# Binder design review: a Sordariomycetes DUF952 protein

The target was a DUF952 domain-containing protein from Sordariomycetes.

Target sequence: MHSPSLNWLFKMSSESPPKYIYKIIPSPPEDPFPKELPLSELDRNDGFVHLSTSSQVPKTADLFFTKASSLWIIKLEYAQFATDSMKWEGGYPHLYGNFGAKNVDSVEKFIREQDQTWGQVMEKSSWLQ

Starting minibinder sequence: MFTREDVAAILSQMLGGDFRRIRQMEPKNESERKLYAMLRAFLEGDEEAMNRAAQDFLDFVQQ

Predicted structure:
Amino acid sequence: MHSPSLNWLFKMSSESPPKYIYKIIPSPPEDPFPKELPLSELDRNDGFVHLSTSSQVPKTADLFFTKASSLWIIKLEYAQFATDSMKWEGGYPHLYGNFGAKNVDSVEKFIREQDQTWGQVMEKSSWLQ
Amino acid sequence: MFTREDVAAILSQMLGGDFRRIRQMEPKNESERKLYAMLRAFLEGDEEAMNRAAQDFLDFVQQ
């Protein structure tokens, strides 16, 4: 039986790397942004930081952040991370390491109403590229 | 309600690669216990169990 995630990995290996990669957090980041982002319990337990491509952000938000009405999305420049620290598993980028203030390009806050999906809120964002 | 595509996306993000290699792993914590229950229901094709397990996992990790 054929696995969808294997097709995704093959597709990613044949394309150039993205310029930006993103972290979704459900609480406002510290101000000023810390030298290292505090790990979520999930990231700490998994041993890597869960990241998303721009195209993956809306669906990931709709799957994993169903209770939140606000999200902060942290834009990072992909080229800043060592090749061997970024692994694409199941078609999703996993950072075996961490990031902090010096890696952050910008942060955008998104707010949704109770009857909206994150996909609907984010579909017109020119910032999410 | 979660589609099979939704659950596959959750499992891919959490477990990566080929799900069939992972079907018998022992969970190390409560998050993994819930994740592996979702994987088992997904592989067995039990739609109702899959939906309950997905909701249970997502509720747990969003705490």

All structures and binding effects described here were computed predictions, not measurements.

## The first helix

The first candidate made three changes to the starting design, its parent: Q13M, M14G and R20P. Binder Gln13 had hydrogen-bonded to the target's Thr60 and, through its backbone, His94, while lying against Phe64 and Tyr92. Binder Met14 had rested on target Leu42, His50 and Phe64, and binder Arg20 had only grazed target Met1. The candidate scored far below the parent and could not be placed reliably on the target. Removing a hydrophobic side chain and putting glycine and proline into helices were plausible causes, though none was tested separately.

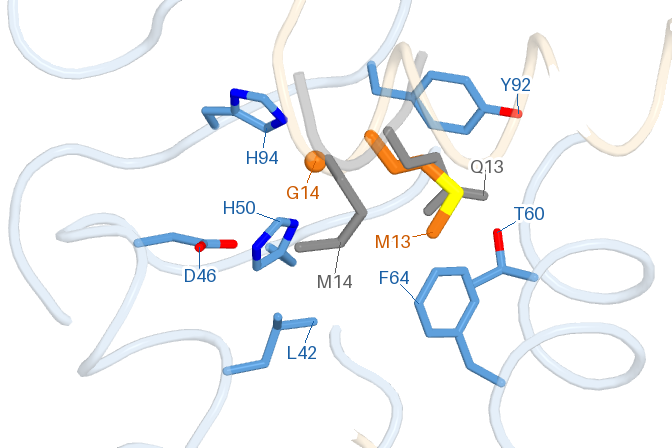
Q13M and M14G near target Leu42, His50, Thr60, Phe64 and Tyr92, with old side chains in gray, new ones in orange and target residues in blue. Dashes in these pictures mark polar contacts in a single prediction; the description keeps to bonds found in a majority of the models.

I10M replaced a branched binder side chain that sat against target Leu63 and Phe64. This change was expected to reduce affinity. Methionine kept both partners, but binder Ser12 lost contact with target Gly90 and Tyr92, as did binder Gln62 with target Phe64. The longer, more flexible side chain may have shifted how the binder sat.

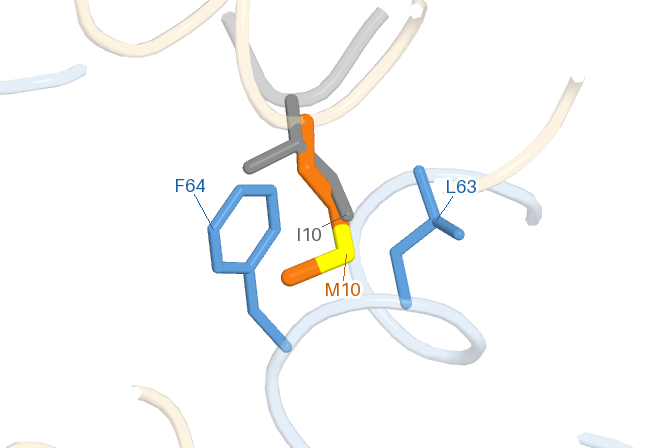
I10M beside target Leu63 and Phe64.

S12N enlarged a small polar binder residue that touched target Gly90 and Tyr92. The candidate was predicted to bind better and became the parent. Asparagine kept the same neighbours, while a backbone-to-backbone hydrogen bond appeared between binder Gly16 and target Gly90. The benefit may therefore have come from settling the adjacent binder loop.

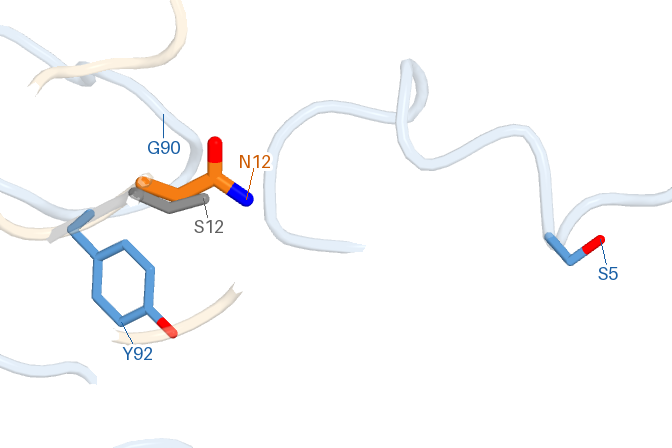
S12N with target Gly90 and Tyr92.

## Around target Lys59, Leu63 and Phe64

D6T and F57D came together. Binder Asp6 had formed a salt bridge with target Lys59 and leaned on Leu63, whereas binder Phe57 had made only glancing contact with target Phe64. The pair was expected to hurt badly, and no dependable binding pose emerged. Threonine could not preserve the charge pairing, and aspartate in place of an aromatic ring may have destabilized the binder's fourth helix. Either could have accounted for the loss.

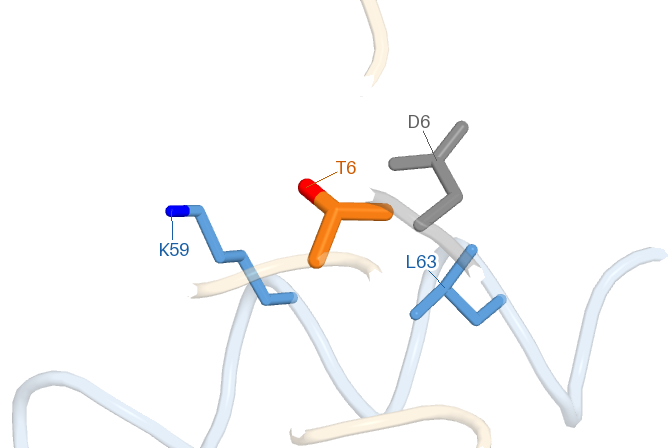
D6T beside target Lys59 and Leu63.

L58F put a ring on the binder's fourth helix, where leucine had rested against target Phe64. The result scored far below the parent. Phenylalanine reached target Leu63 as well as Phe64, but binder Gln62, a turn away, lost its contact with Phe64 and its hydrogen bonds to the target backbone at Thr66 and Lys67. The extra bulk probably displaced the end of the helix, costing more than the added packing supplied.

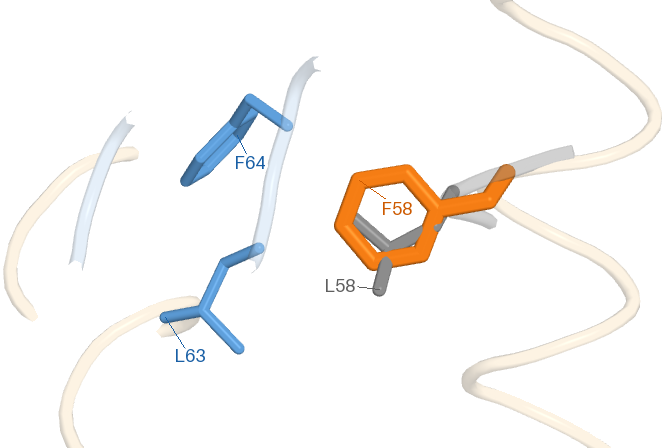
L58F against target Leu63 and Phe64.

## The first helix and its adjoining loops

G16E added an acidic side chain to a binder loop glycine whose backbone had hydrogen-bonded to that of target Gly90. It was predicted to bind worse. Glutamate met target Phe48, and the backbone of binder Gly17 bonded to target Glu89, but the Gly90 bond disappeared and binder Gln62 no longer packed against target Lys67. Glycine may have allowed a loop shape that glutamate could not easily adopt.

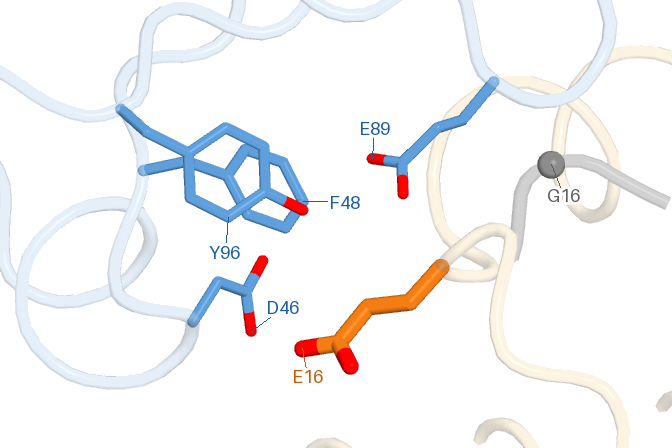
G16E near target Asp46, Phe48 and Glu89, with the parent laid onto the new pose.

With A9Y, a large aromatic residue replaced a binder alanine that had only brushed target Leu63 and Tyr92. The change was expected to hurt. Tyrosine lay against target Lys59, Thr60, Leu63 and Tyr92, and hydrogen-bonded to Thr60 and the backbone of Gln56, while binder Asn12 lost touch with target Gly90. These mostly richer contacts did not explain the outcome, although crowding was one possibility.

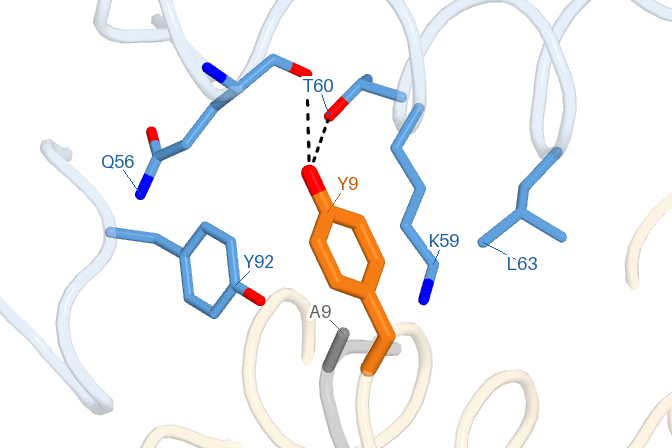
A9Y among target Gln56, Lys59, Thr60, Leu63 and Tyr92.

The next candidate combined Q13F, M14V and F60Y. Binder Gln13 had bonded to target Thr60 and His94 alongside Phe64 and Tyr92, and binder Met14 had covered target Leu42, His50 and Phe64. Binder Phe60 had no consistent target partner. The combination scored above the parent, and all three changes were carried forward. Binder Phe13 nestled among target His50, Thr60, Phe64 and Tyr92, retaining the backbone bond to His94. Binder Val14 touched target Leu42 and Phe64 and bonded through its backbone to His50. Binder Tyr60 stayed unengaged, and the bond from binder Gly16 to target Gly90 was lost. Fitting a ring into a largely aromatic pocket was a plausible benefit, but the changes were not separated.

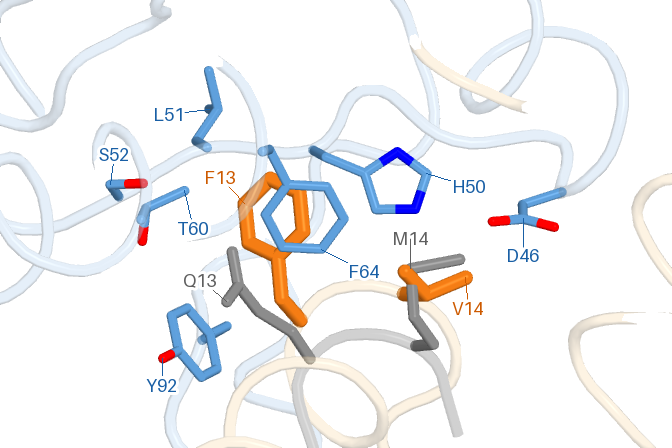
Q13F and M14V with target His50, Thr60, Phe64 and Tyr92.

F13V and L58I altered the binder ring in that pocket and the binder leucine resting on target Phe64. Together they were expected to reduce affinity. Both new residues touched target Phe64, but valine fell short of His50 and Thr60. Binder Val14 also lost its backbone bond to target His50, although binder Asn12 gained a bond to the backbone of target Gly90. An underfilled pocket seemed likely, with a contribution from isoleucine also possible.

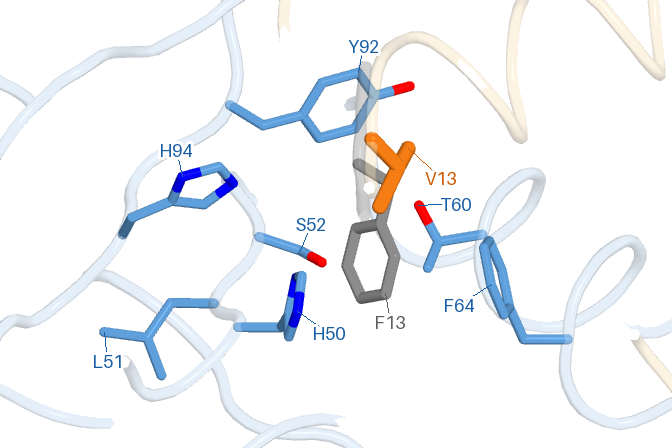
F13V among target His50, Thr60, Phe64, Tyr92 and His94.

A9S, F13I and L58K changed three binder residues: the alanine skimming target Leu63 and Tyr92, the pocket phenylalanine, and the leucine on target Phe64. This candidate was predicted to bind far worse. Its placement was too uncertain for contacts to be read. Losing the ring while bringing a charge to a hydrophobic contact may have undermined packing around target Phe64.

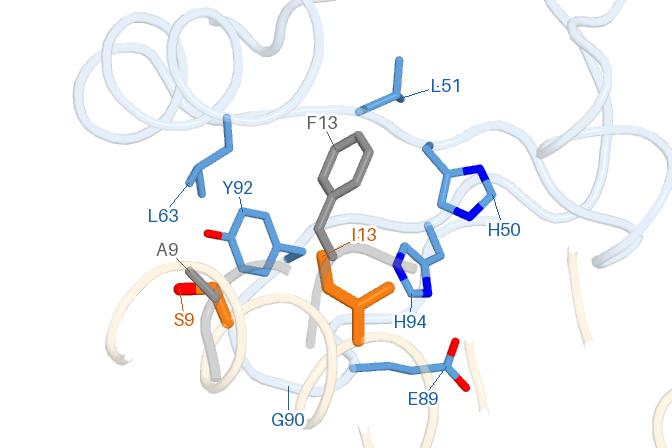
F13I and A9S near target His50, Leu63 and Tyr92, with the candidate laid onto the earlier design's pose.

Another candidate carried F2Y, F13H and V14Q. Binder Phe2 had touched target Leu63, binder Phe13 had filled the pocket, and binder Val14 had met target Leu42, Phe64 and His50. It scored about level with the parent, which was retained. Tyrosine kept the contact with target Leu63, and histidine still reached target His50, Phe64 and Tyr92, though not Thr60. Glutamine preserved valine's packing and exchanged the backbone bond to target His50 for a bond to Asp46, while binder Val61 picked up target Leu42. Histidine's flat ring may have stood in for phenylalanine, though offsetting effects could not be excluded.

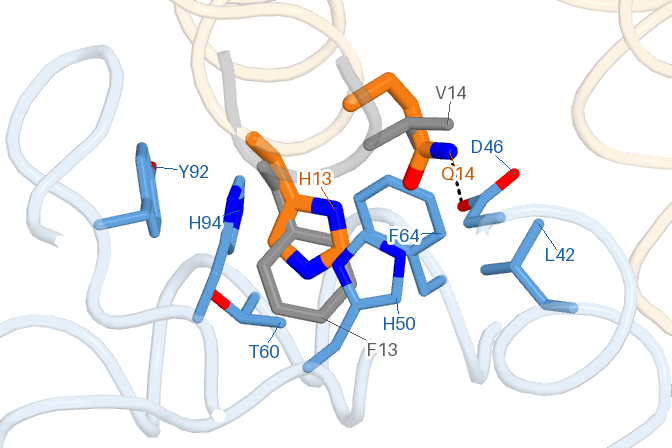
F13H and V14Q with target Leu42, Asp46, His50, Phe64 and Tyr92.

## The edges at target Asn45 and Glu89

S31M lengthened a residue on the binder's third helix that had scarcely reached target Asn45. The change was expected to enhance affinity and was kept. Methionine lay across target Glu41, Leu42 and Asn45, and new hydrogen bonds joined binder Glu32 to target Asn45 and binder Tyr60 to target Glu41. The longer hydrophobic side chain probably filled a gap and helped its polar neighbours engage.

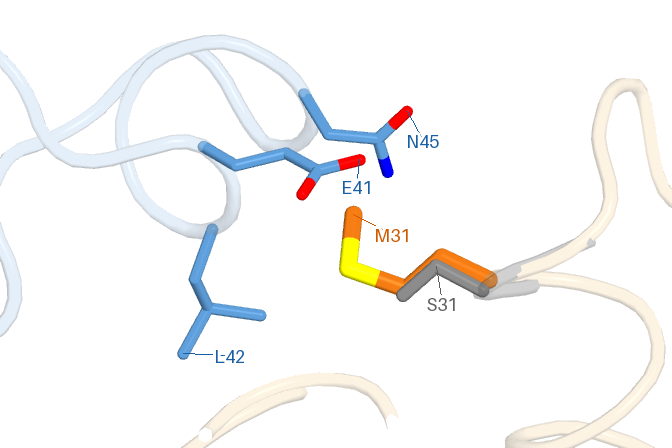
S31M beside target Glu41, Leu42 and Asn45.

G17Q was paired with R23A. Binder Gly17 had sat at the fringe of target Glu89 and Gly90, while binder Arg23 had made no lasting target contact. Predicted to bind better, this candidate became the parent. Glutamine hydrogen-bonded to target Glu89, the backbone bond between binder Gly16 and target Gly90 returned, and alanine stayed out of the interface. A better anchored loop was the simplest reading, but an indirect effect of R23A remained possible.

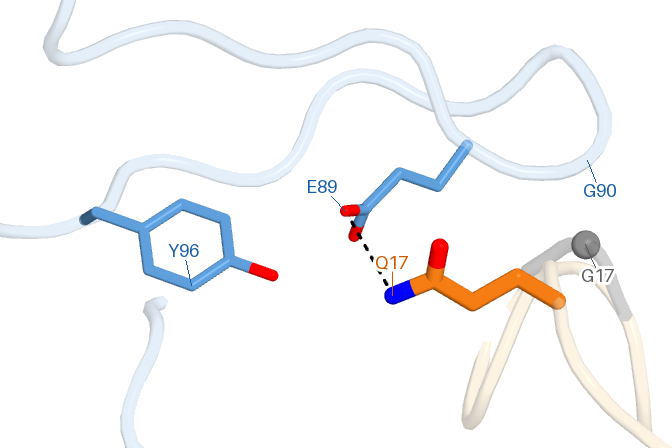
G17Q near target Glu89, Gly90 and Tyr96.

V14Q, Q17G and E32Q followed. Binder Val14 had contacted target Leu42, Phe64 and His50, and binder Gln17 and Glu32 had bonded to target Glu89 and Asn45, respectively. The set scored below the parent. Binder Gln14 bonded to target Asp46 and His50 but gave up the hydrophobic packing, and the loop's bonds to target Glu89 and Gly90 vanished. Binder Gln32 disengaged, and binder Met31 lost target Glu41 and Leu42, though binder Val61 reached the latter. Because V14Q had earlier appeared in a neutral combination, the weakened edges seemed the likelier cause.

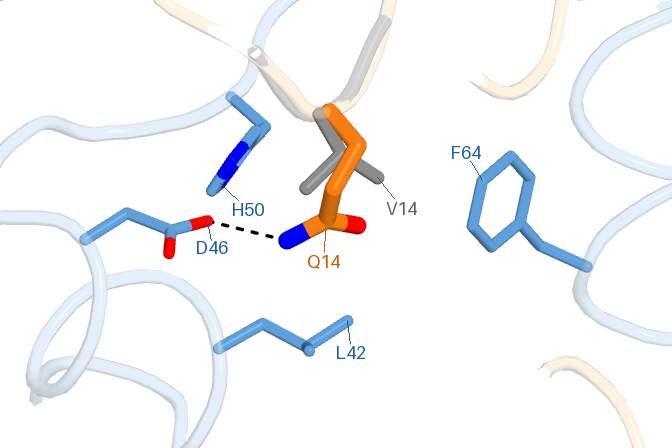
V14Q with target Leu42, Asp46, His50 and Phe64.

## The aromatic pocket and the Leu42 patch

F13M alone replaced the binder ring lying among target His50, Thr60, Phe64 and Tyr92. It was expected to hurt. Methionine retained most of those partners and the backbone bond to target His94, and added Leu63, but it missed His50. This isolated comparison suggested that a flat ring reaching target His50 mattered beyond hydrophobicity alone.

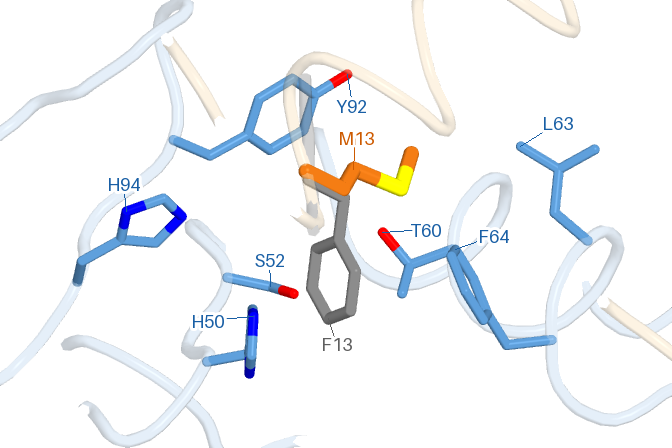
F13M among target His50, Thr60, Leu63, Phe64 and Tyr92.

F2W, I10F and F13N were then made together. Binder Phe2 and Ile10 had both touched target Leu63, the isoleucine also meeting Phe64, and binder Phe13 had occupied the pocket. The changes were expected to reduce affinity sharply, and the modelled complex had no trustworthy arrangement. Extra bulk near target Leu63, a small polar residue in the pocket, or both may have been responsible.

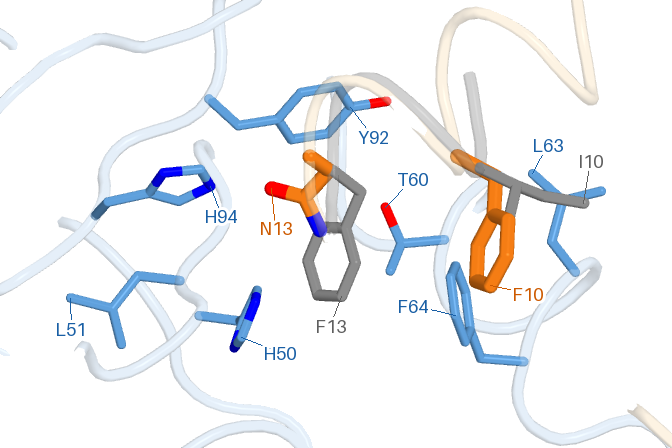
F13N and I10F near target His50, Leu63, Phe64 and Tyr92, with the candidate laid onto the earlier design's pose.

M31W, E32Q and L58M involved the binder's third and fourth helices. Binder Met31 had spanned target Glu41, Leu42 and Asn45, binder Glu32 had bonded to that asparagine, and binder Leu58 had rested on target Phe64. The candidate was predicted to bind worse. Tryptophan missed target Glu41 and glutamine had no stable partner. Also lost were the hydrogen bonds from binder Asn29 and Tyr60 to target Asn45 and Glu41, respectively, and the salt bridge from binder Asp59 to target Lys67. Binder Met58 added target Leu63 and binder Phe13 added target Leu42, but this packing apparently did not offset the polar losses.

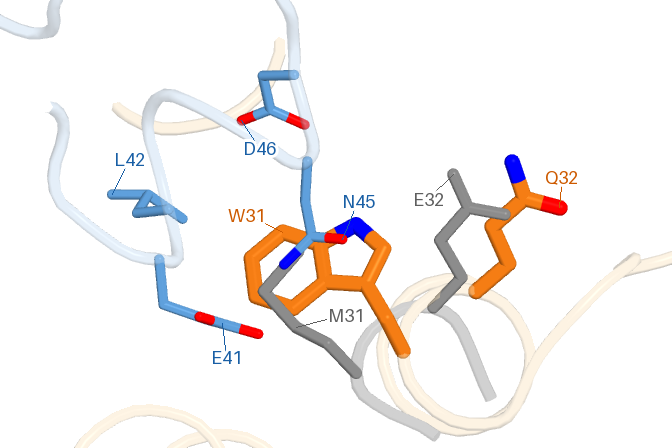
M31W and E32Q beside target Glu41, Leu42, Asn45 and Asp46.

F13V was combined with F57Y, shrinking the binder's pocket residue and adding a hydroxyl to a binder ring that only skirted target Leu42 and Phe64. This pair scored far below the parent. Valine again missed target His50 and Thr60, binder Val14 lost its bond to target His50, and binder Glu32 let go of target Asn45. Tyrosine remained marginal to the interface. Poor pocket filling probably contributed, and F57Y may also have disturbed the binder's own packing.

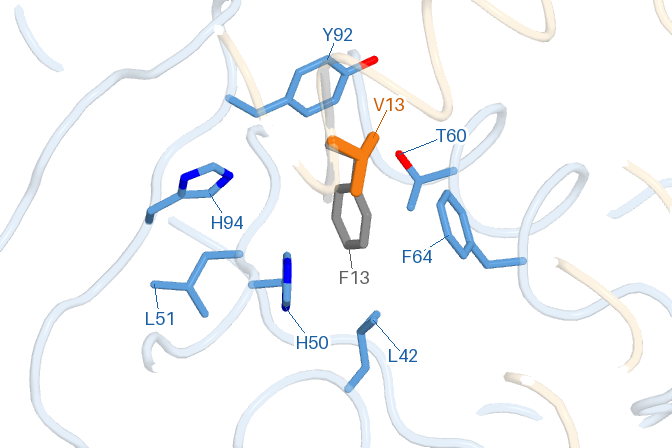
F13V with target Leu42, His50, Thr60, Phe64 and Tyr92.

M31L substituted a branched side chain for the binder methionine lying across target Glu41, Leu42 and Asn45. It was expected neither to help nor to hurt appreciably, so methionine stayed. Leucine touched the same residues, suggesting that either medium-sized hydrophobic side chain suited this patch.

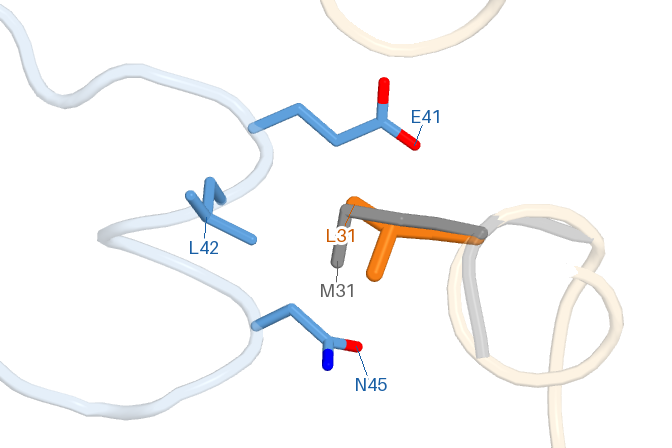
M31L against target Glu41, Leu42 and Asn45.

## The whole interface

The best design carried S12N, Q13F, M14V, G17Q, R23A, S31M and F60Y. It was predicted to bind far better than the starting design, and its interface was modelled with confidence.

Final sequence: MFTREDVAAILNFVLGQDFRRIAQMEPKNEMERKLYAMLRAFLEGDEEAMNRAAQDFLDYVQQ

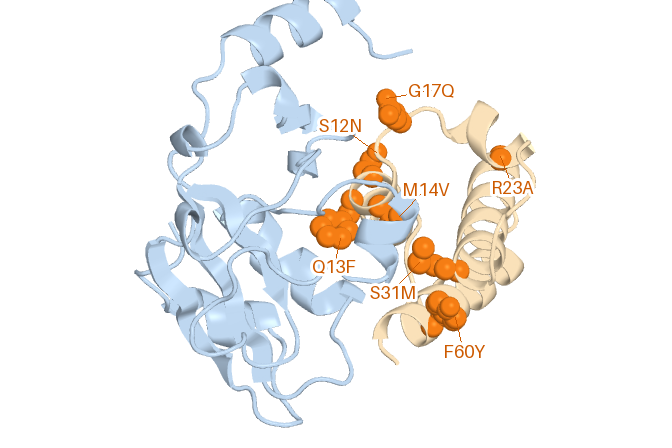
The final complex, with the target in pale blue, the binder in pale orange and side chains that differ from the start as orange spheres.

The predictions favored a closely fitted hydrophobic centre around target Phe64, built from binder Ile10, Phe13, Val14 and Leu58. Binder position 13 did best with a ring that reached target His50: phenylalanine scored above methionine, and histidine was tolerated in one combination. Position 14 appeared more permissive. Isoleucine at 10 and leucine at 58 were never improved upon.

Around that centre, the predictions favored methionine or leucine at binder position 31 against the target's Leu42 patch, and asparagine at 12 and glycine at 16 near target Gly90. Binder Gln17 and Tyr60, each introduced alongside other changes, supplied hydrogen bonds to target Glu89 and Glu41. The best design also had salt bridges from binder Asp6 and Asp59 to target Lys59 and Lys67, a hydrogen bond from binder Glu32 to target Asn45, and bonds from binder Gln62 to the target's Thr66 and Lys67.

The predictions argued against tyrosine at binder position 9, methionine at 10, glutamate at 16 and especially phenylalanine at 58. With less certainty, since the changes came in groups, they also disfavored small or branched residues at 13 and replacing binder Asp6, Glu32 or Phe57. Overall, they favored filling the aromatic pocket and extending the edges over adding bulk near target Leu63.